Q: The target is the Gamma-glutamylcyclotransferase AIG2-like domain-containing protein from Pseudomonadota.

Target sequence: MATVHYIAYGSNLHPQRLTARVPTARPVDVVELPGHKLAFHKRSVDGSAKCHVYTQQPPGCRAYGVLYEFHARHKRRLDMAEGNGYREARADYPLKDEGRVPYIYVARSTHIDPRLVPYHWYKELVLAGARYHGFPDDYIRSIEATPSMTDPDVNRSRTHEDLLKEMGHI

Starting binder sequence: VKEKDIKFLTDDQMDTIAAIIKDGMQKAKGPEDLIAFLRRESKKRGVSFEMTLAVLKKALRNMD

This is the structural model for those sequences.
Amino acid sequence: MATVHYIAYGSNLHPQRLTARVPTARPVDVVELPGHKLAFHKRSVDGSAKCHVYTQQPPGCRAYGVLYEFHARHKRRLDMAEGNGYREARADYPLKDEGRVPYIYVARSTHIDPRLVPYHWYKELVLAGARYHGFPDDYIRSIEATPSMTDPDVNRSRTHEDLLKEMGHI
Amino acid sequence: VKEKDIKFLTDDQMDTIAAIIKDGMQKAKGPEDLIAFLRRESKKRGVSFEMTLAVLKKALRNMD
């Protein structure tokens, strides 16, 4: 059985969100990513900001993520859900097994826009995942401090708020 | 075909549709080319084009 290793750092942090896209996903480990900085700077087709992680930051900058594994047959489902505004990169995270290198989605340069803000439900999905996995309080507070806006699409908001309720987050 | 009908897809059908959509997103030169790609590949791989469209619409609403 071929498995894929993937580092989530945004809305896919919470297993209920990720398994809705990739039924075989399982969390393996919480990961610390030195020299990485989380920002809500990826331009989405819905007009809002989604997560991006910058690399090659000073060593005091760090992001947190979760190493997931899932069955390789489901890779295209996740690729479809992430869309063309992200690209795959090799994560600098050592695995025990030779030849297994986790991947991470990073925003394409054409899809970075620091002027945008996330929808409130999206920011709450990131927070729900961060809390579920026990990320440090100061990291969670920095995400909480990010400005967000109300999604004008009432049905999309309701769908994601229902998921957040199922998670016990709201 | 409505978004709610997606729940009736088998895992194999969903995997096939997801691959078609991702390939189309990468290869197509615009919206009309994407639709033509999805129609052709859906027929070739034995999945409903209407279901492929429904999955695309859901993905675009919930992308990222």

The structures and binding effects discussed here are all computed, read from interfaces that a model built and scored, and none has been measured. On the starting binder, what do p.Asp15Gln and p.Asp23Ala, both in helix 2, do together?

A: The pair is predicted to be strongly damaging, so the starting design remains the running best. In that design, the binder's Asp15 forms salt bridges with the target's Arg73 and Arg77, while Asp23 only grazes the target's Arg76. The mutant has no reliably placed interface, so its new contacts can't be read. Glutamine is neutral and cannot form a salt bridge with arginine, which may explain much of the loss, but the two mutations were not separated.

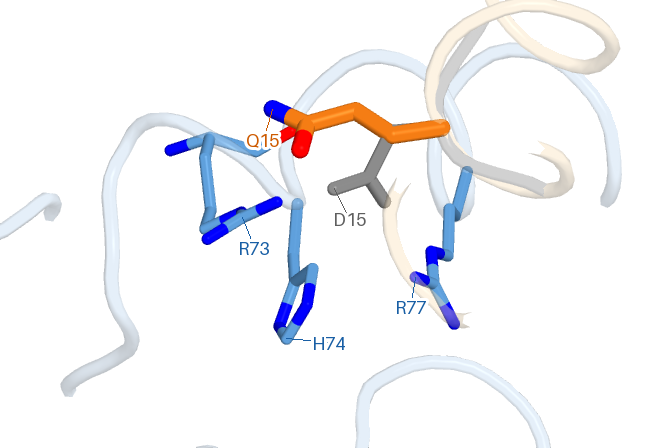
Close-up of p.Asp15Gln laid onto the earlier design's pose, with the old side chain in gray, the new one in orange and the target's Arg73, His74 and Arg77 in blue. Only one of the repeated predictions is pictured each time, with dashes for its possible hydrogen bonds; the text counts only contacts that most of the models share.

Q: What about p.Met63Tyr, in the loop that follows helix 4?

A: Computed binding goes down sharply, and the mutation is not kept. Before the change, the side chain of the binder's Met63 lies against the target's Val45 and Gly83, and its backbone hydrogen-bonds to the target's Lys50. The model cannot settle on a placement for the tyrosine mutant, so the fate of those contacts is unknown. One possible reason is size: a bulky, rigid ring may not fit where a slim, flexible methionine does.

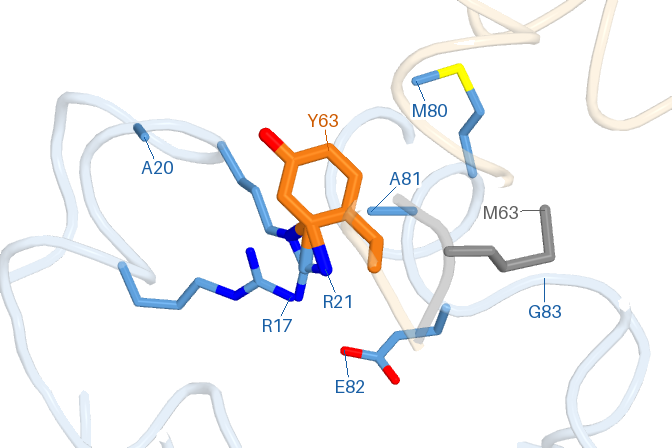
Close-up of p.Met63Tyr with the target's Arg17, Ala20, Arg21, Met80, Ala81, Glu82 and Gly83.

Q: And p.Ile21Met, back in helix 2?

A: This mutant underperforms in silico by a wide margin, and the starting design still stands. Ile21 of the binder rests against the target's Met80, a contact between two nonpolar side chains. Methionine is nonpolar too, so polarity does not account for the drop. Its longer, unbranched shape may suit the spot less well, but with no dependable pose for the mutant, that remains a guess.

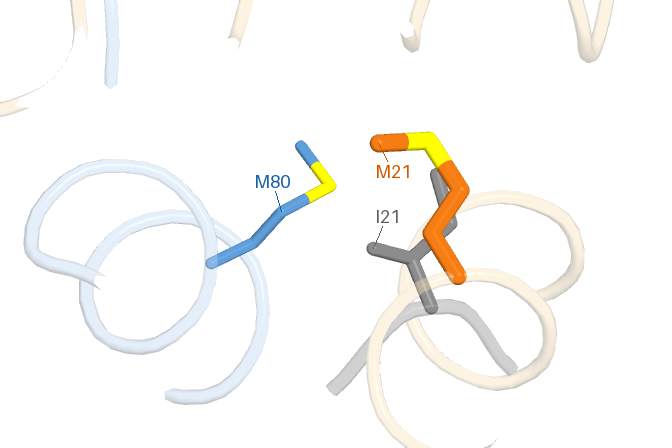
Close-up of p.Ile21Met with the target's Met80.

Q: Next come p.Leu60His, in helix 4, and p.Asp64Asn, at the binder's C-terminus, made together. How does that mutant do?

A: It is predicted to be harmful, though less severely than the mutants before it, and it is dropped. Leu60 has only a marginal contact with the target's Val45. Asp64 is far busier: its side chain forms salt bridges with the target's Lys42 and Lys50 and a hydrogen bond with Ser44, while its backbone hydrogen-bonds to Ser11, Arg17, Arg21 and Ala81. It also sits near the target's Glu82, which has the same negative charge. Asparagine would give up the salt bridges, a plausible cost, but the mutant's pose is unreliable and the histidine could equally be to blame.

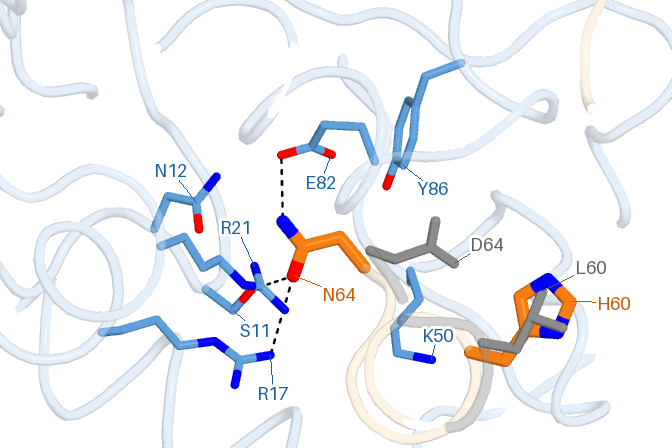
Close-up of p.Asp64Asn and p.Leu60His with the target's Ser11, Asn12, Arg17, Arg21, Lys50, Glu82 and Tyr86.

Q: What does p.Ala19Asp, in helix 2, do to the starting design?

A: It is predicted to be highly advantageous and becomes the running best. The binder's Ala19 merely lies against the target's Arg76, whereas Asp19 forms a salt bridge with it. The salt bridge between the binder's Asp64 and the target's Lys50 disappears from the model, yet the overall prediction still improves greatly. The likely reason is charge: a negative side chain now faces a positive one that alanine could not pair with.

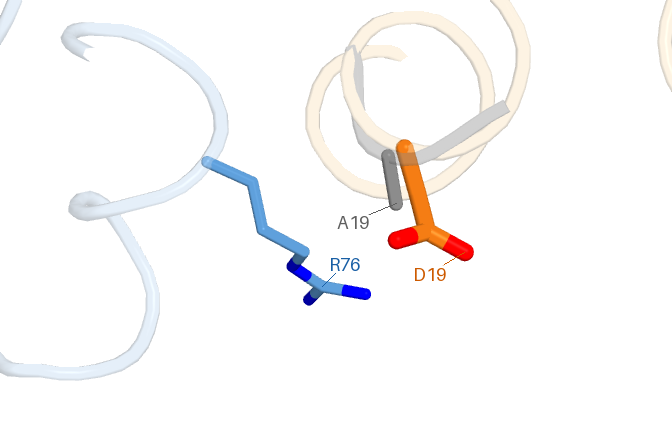
Close-up of p.Ala19Asp with the target's Arg76.

Q: On that background, what does p.Lys22Tyr, one position along from Ile21, do?

A: The mutant outperforms the running best in silico and replaces it. Lys22 touches only the target's Asp79 in the previous model; Tyr22 lies against both Asp79 and Arg76. Elsewhere, the binder's Met25 gains contact with the target's Asn84, and the salt bridge from Asp64 to Lys50 returns. A broad aromatic ring can cover more surface than a lysine chain, which may be why the change helps.

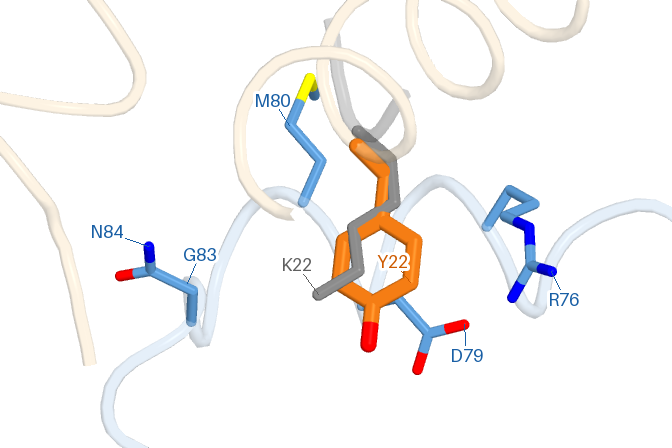
Close-up of p.Lys22Tyr with the target's Arg76, Asp79, Met80, Gly83 and Asn84.

Q: Now p.Met25Tyr, also in helix 2, together with p.Asp64Asn at the C-terminus?

A: Computed binding goes up again, and both mutations are carried forward. Met25 touches the target's Asn84 and hydrogen-bonds to it through its backbone. Tyr25 keeps both contacts, reaches Met80 and Gly83 as well, and adds a side-chain hydrogen bond to the backbone of Met80. At position 64, the salt bridges to the target's Lys42 and Lys50 are gone, but the asparagine side chain hydrogen-bonds to Lys42, Ser44 and the backbone of Glu82. Its own backbone still bonds to Ser11, Arg21 and Ala81.

Removing a negative charge beside Glu82 may offset the lost salt bridges. Still, the mutations were tested only as a pair here, so the gain cannot be assigned to either one.

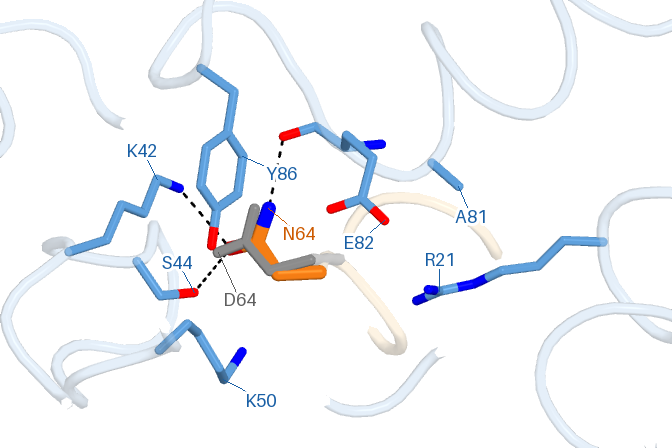
Close-up of p.Asp64Asn with the target's Arg21, Lys42, Ser44, Lys50, Ala81, Glu82 and Tyr86.

Q: What happens with p.Leu60Phe in helix 4?

A: It is predicted to be damaging, and the running best is unchanged. Phenylalanine has the same marginal contact with the target's Val45 that leucine has. The differences lie elsewhere: the binder's Ala59 loses its contact with Met80, Gln26 gains a hydrogen bond to Asn84, and Asn64 bonds to Ser11 and Arg21 through its side chain instead of its backbone. These mixed shifts don't clearly explain the drop. The larger ring may disturb its surroundings, but that is only an inference.

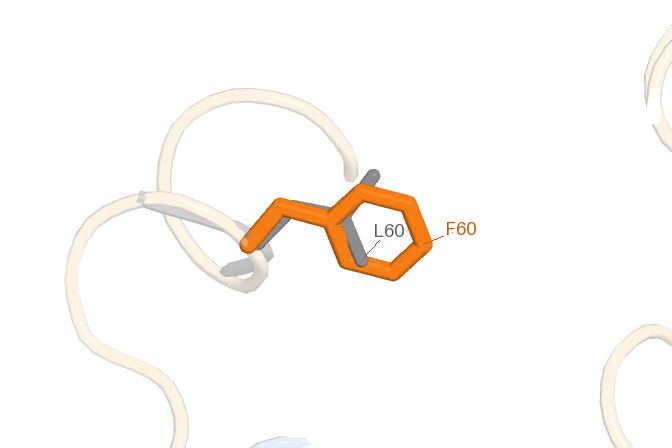
Close-up of p.Leu60Phe, with no target residue close enough to be drawn.

Q: Back at the C-terminus, how does p.Asn64Leu fare?

A: Very poorly: computed binding goes down by a large amount, and asparagine stays. Its side-chain hydrogen bonds to the target's Lys42, Ser44 and the backbone of Glu82 vanish, as does the backbone pairing with Ala81. Leu64 instead lies against Asn12, Arg17, Arg21, Ala81 and Glu82, with backbone hydrogen bonds to Ser11 and Tyr122. The neighboring Met63 also loses its hydrogen bond to Lys50. So the leucine has plenty of contact, but a nonpolar side chain cannot replace the lost polar bonds, which probably matters in such a polar pocket.

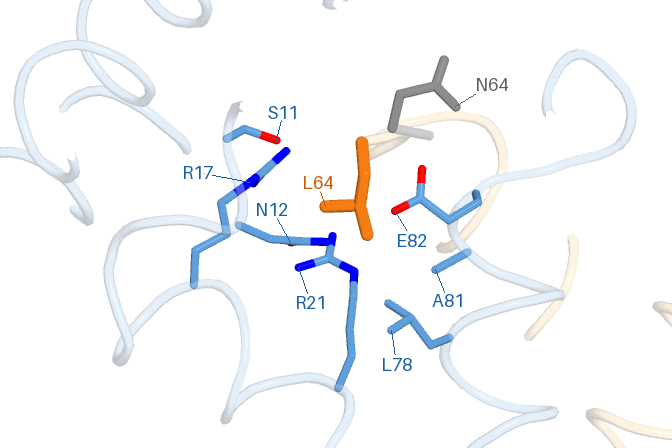
Close-up of p.Asn64Leu with the target's Ser11, Asn12, Arg17, Arg21, Leu78, Ala81 and Glu82.

Q: And p.Asp19Gln in helix 2?

A: It is predicted to be tolerated, with computed binding about level, so the running best keeps its aspartate. Asp19 touches the target's Arg76 and forms a salt bridge with it. Gln19 keeps the contact and swaps the salt bridge for a hydrogen bond. The binder's Ala59 loses its contact with Met80, without a clear effect on the result. A polar side chain that can bond to the arginine may be enough here, even without a full charge.

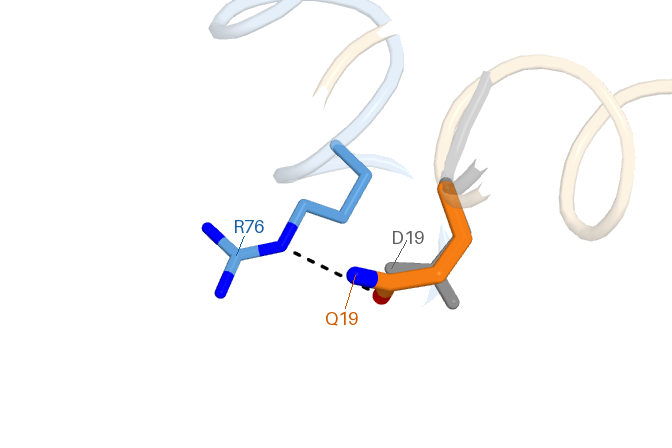
Close-up of p.Asp19Gln with the target's Arg76.

Q: What does p.Ile21Val do?

A: The mutation looks harmless in silico: the mutant scores about the same as the running best, which is retained. Valine rests against the target's Met80 just as isoleucine does, and no other contact changes. Both side chains are compact, branched and nonpolar, unlike the methionine tried here earlier, and that shared shape may be what the site accepts.

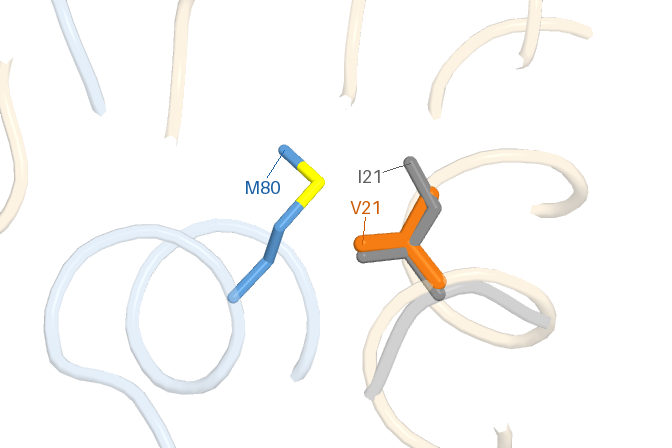
Close-up of p.Ile21Val with the target's Met80.

Q: How about p.Met14Gln, nearer the start of helix 2?

A: This one underperforms in silico and is set aside. Met14 lies against the target's Arg77; Gln14 does the same and adds a hydrogen bond to it. Farther away, the binder's Met63 loses its backbone bond to Lys50, and Asn64 rearranges its bonds to Ser11, Arg21 and Lys42. The extra hydrogen bond evidently doesn't pay for the change. Perhaps burying a polar side chain costs more than this bond returns.

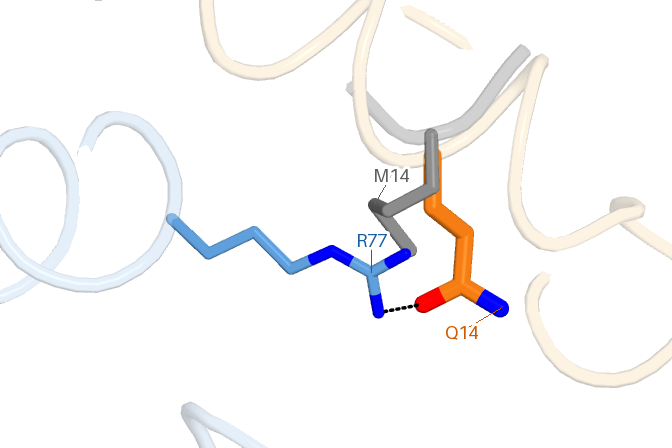
Close-up of p.Met14Gln with the target's Arg77.

Q: And p.Val55Gly in helix 4?

A: Computed binding goes down, and valine stays. Val55 sits against the target's Met80, while Gly55 has no lasting contact with the target at all. The simplest reading is that glycine, having no side chain, leaves Met80 without a nonpolar partner at this point.

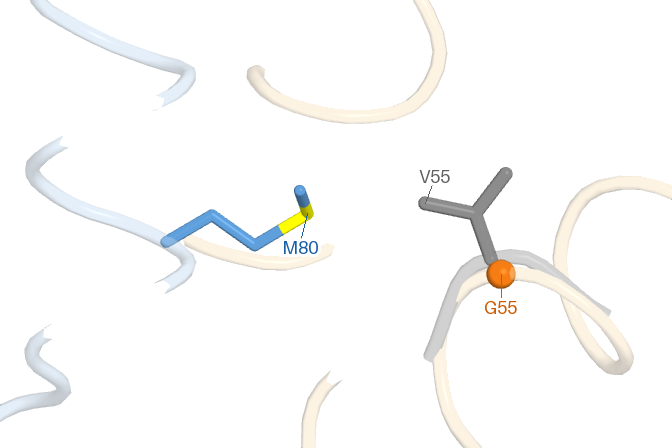
Close-up of p.Val55Gly with the target's Met80.

Q: What if p.Asp15Glu in helix 2 is combined with p.Met63Tyr in the C-terminal loop?

A: The combination is predicted to be harmful and is not adopted. Asp15 has salt bridges with the target's Arg73 and Arg77; Glu15 only lies against Arg73, although it carries the same charge. Met63 touches Val45, Glu82 and Gly83 and bonds to Lys50 through its backbone, whereas Tyr63 turns up against Arg17, Arg21 and Ala81. The binder's Asp11 and Asn62 also lose backbone hydrogen bonds, to Arg77 and Arg21 respectively. The lost charge pairing could explain part of the drop, but the shares of the two mutations can't be told apart.

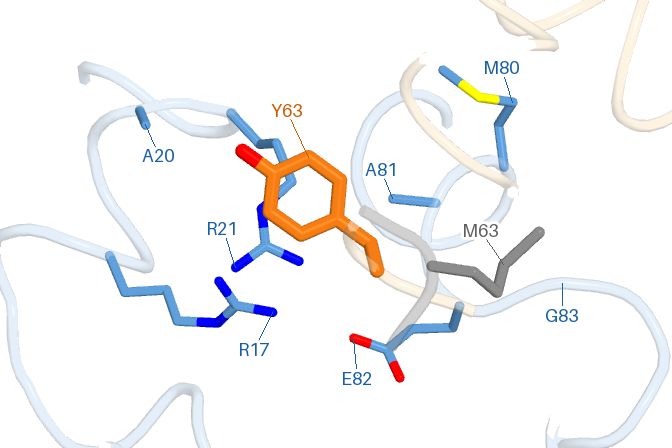
Close-up of p.Met63Tyr with the target's Arg17, Ala20, Arg21, Met80, Ala81, Glu82 and Gly83.

Q: Then p.Met14Leu?

A: It is predicted to be tolerated, with no real change, so methionine is kept. Leucine maintains the contact with the target's Arg77, and the rest of the interface looks the same. Since both side chains are nonpolar and similar in size, this result fits a site that accepts either.

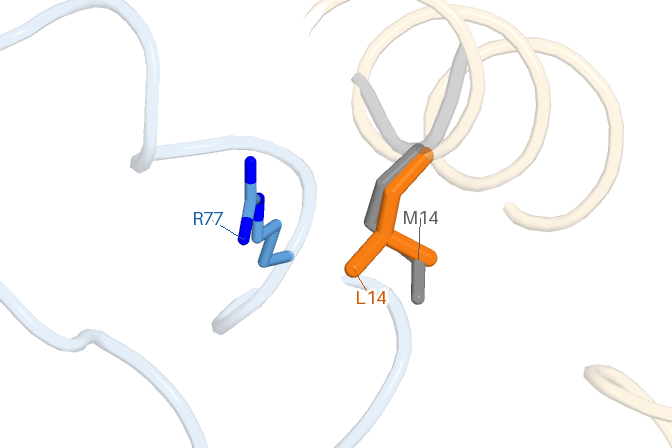
Close-up of p.Met14Leu with the target's Arg77.

Q: And p.Arg61Glu with p.Asn62Thr, neighbors near the end of helix 4?

A: The pair is predicted to be damaging, and the running best holds. Arg61 forms a salt bridge with the target's Asp153; Glu61 loses it and makes only slight contact with Arg156 and His160. Asn62 hydrogen-bonds to His160 and, through its backbone, to Arg21. Thr62 keeps the backbone bond and adds one to Arg17, but loses His160. Reversing the charge opposite Asp153 is a plausible cause, though the threonine may contribute too.

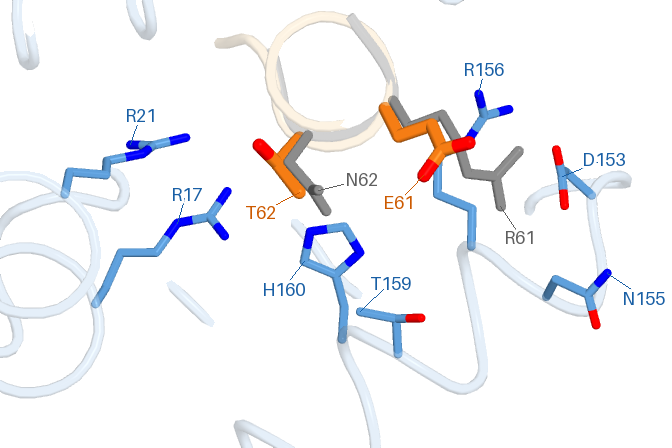
Close-up of p.Asn62Thr and p.Arg61Glu with the target's Arg17, Arg21, Asp153, Asn155, Arg156, Thr159 and His160.

Q: Which design is the overall best, and how does it differ from the start?

A: It is the mutant that combines p.Ala19Asp, p.Lys22Tyr, p.Met25Tyr and p.Asp64Asn, and its computed binding is far better than the starting design's.

Final binder sequence: VKEKDIKFLTDDQMDTIADIIYDGYQKAKGPEDLIAFLRRESKKRGVSFEMTLAVLKKALRNMN

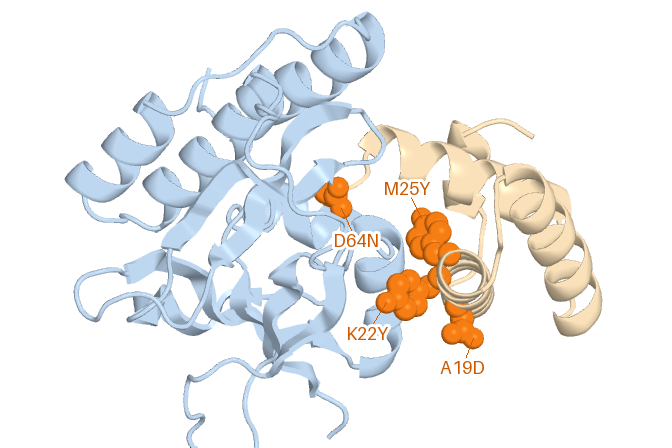
The whole final complex, with the target in pale blue, the binder in pale orange and the side chains that differ from the start as orange spheres.

Q: What, then, does this target want from a binder?

A: The predictions favor a helix 2 whose acidic side chains face the target's arginines, Arg73, Arg76 and Arg77. Asp15 looks worth keeping, since both mutants that replaced it did worse, though each carried a second mutation. At position 19, aspartate is far better than alanine, and glutamine does about as well as aspartate. Asp11 and Asp12 also pair with this patch, but they were never varied.

Around the target's Met80, the predictions favor compact nonpolar side chains: isoleucine or valine at 21, not methionine, and valine rather than glycine at 55. Position 14, against Arg77, suits methionine or leucine better than glutamine. Tyrosine is preferred to lysine at 22. It also looks promising at 25, although that gain came together with p.Asp64Asn.

The C-terminal end calls for polar side chains. Asparagine at 64 is strongly preferred to leucine, but whether it beats aspartate was never isolated. Met63 is best left alone: tyrosine did much worse by itself and was also part of a losing pair. Leu60 is preferred to phenylalanine, for reasons the contacts don't show. Arg61 and Asn62 are safer kept, since changing both together hurt.

What to avoid, then, is losing the negative charge at 15, putting a nonpolar side chain at 64, and assuming that more contact or one more hydrogen bond means better predicted binding.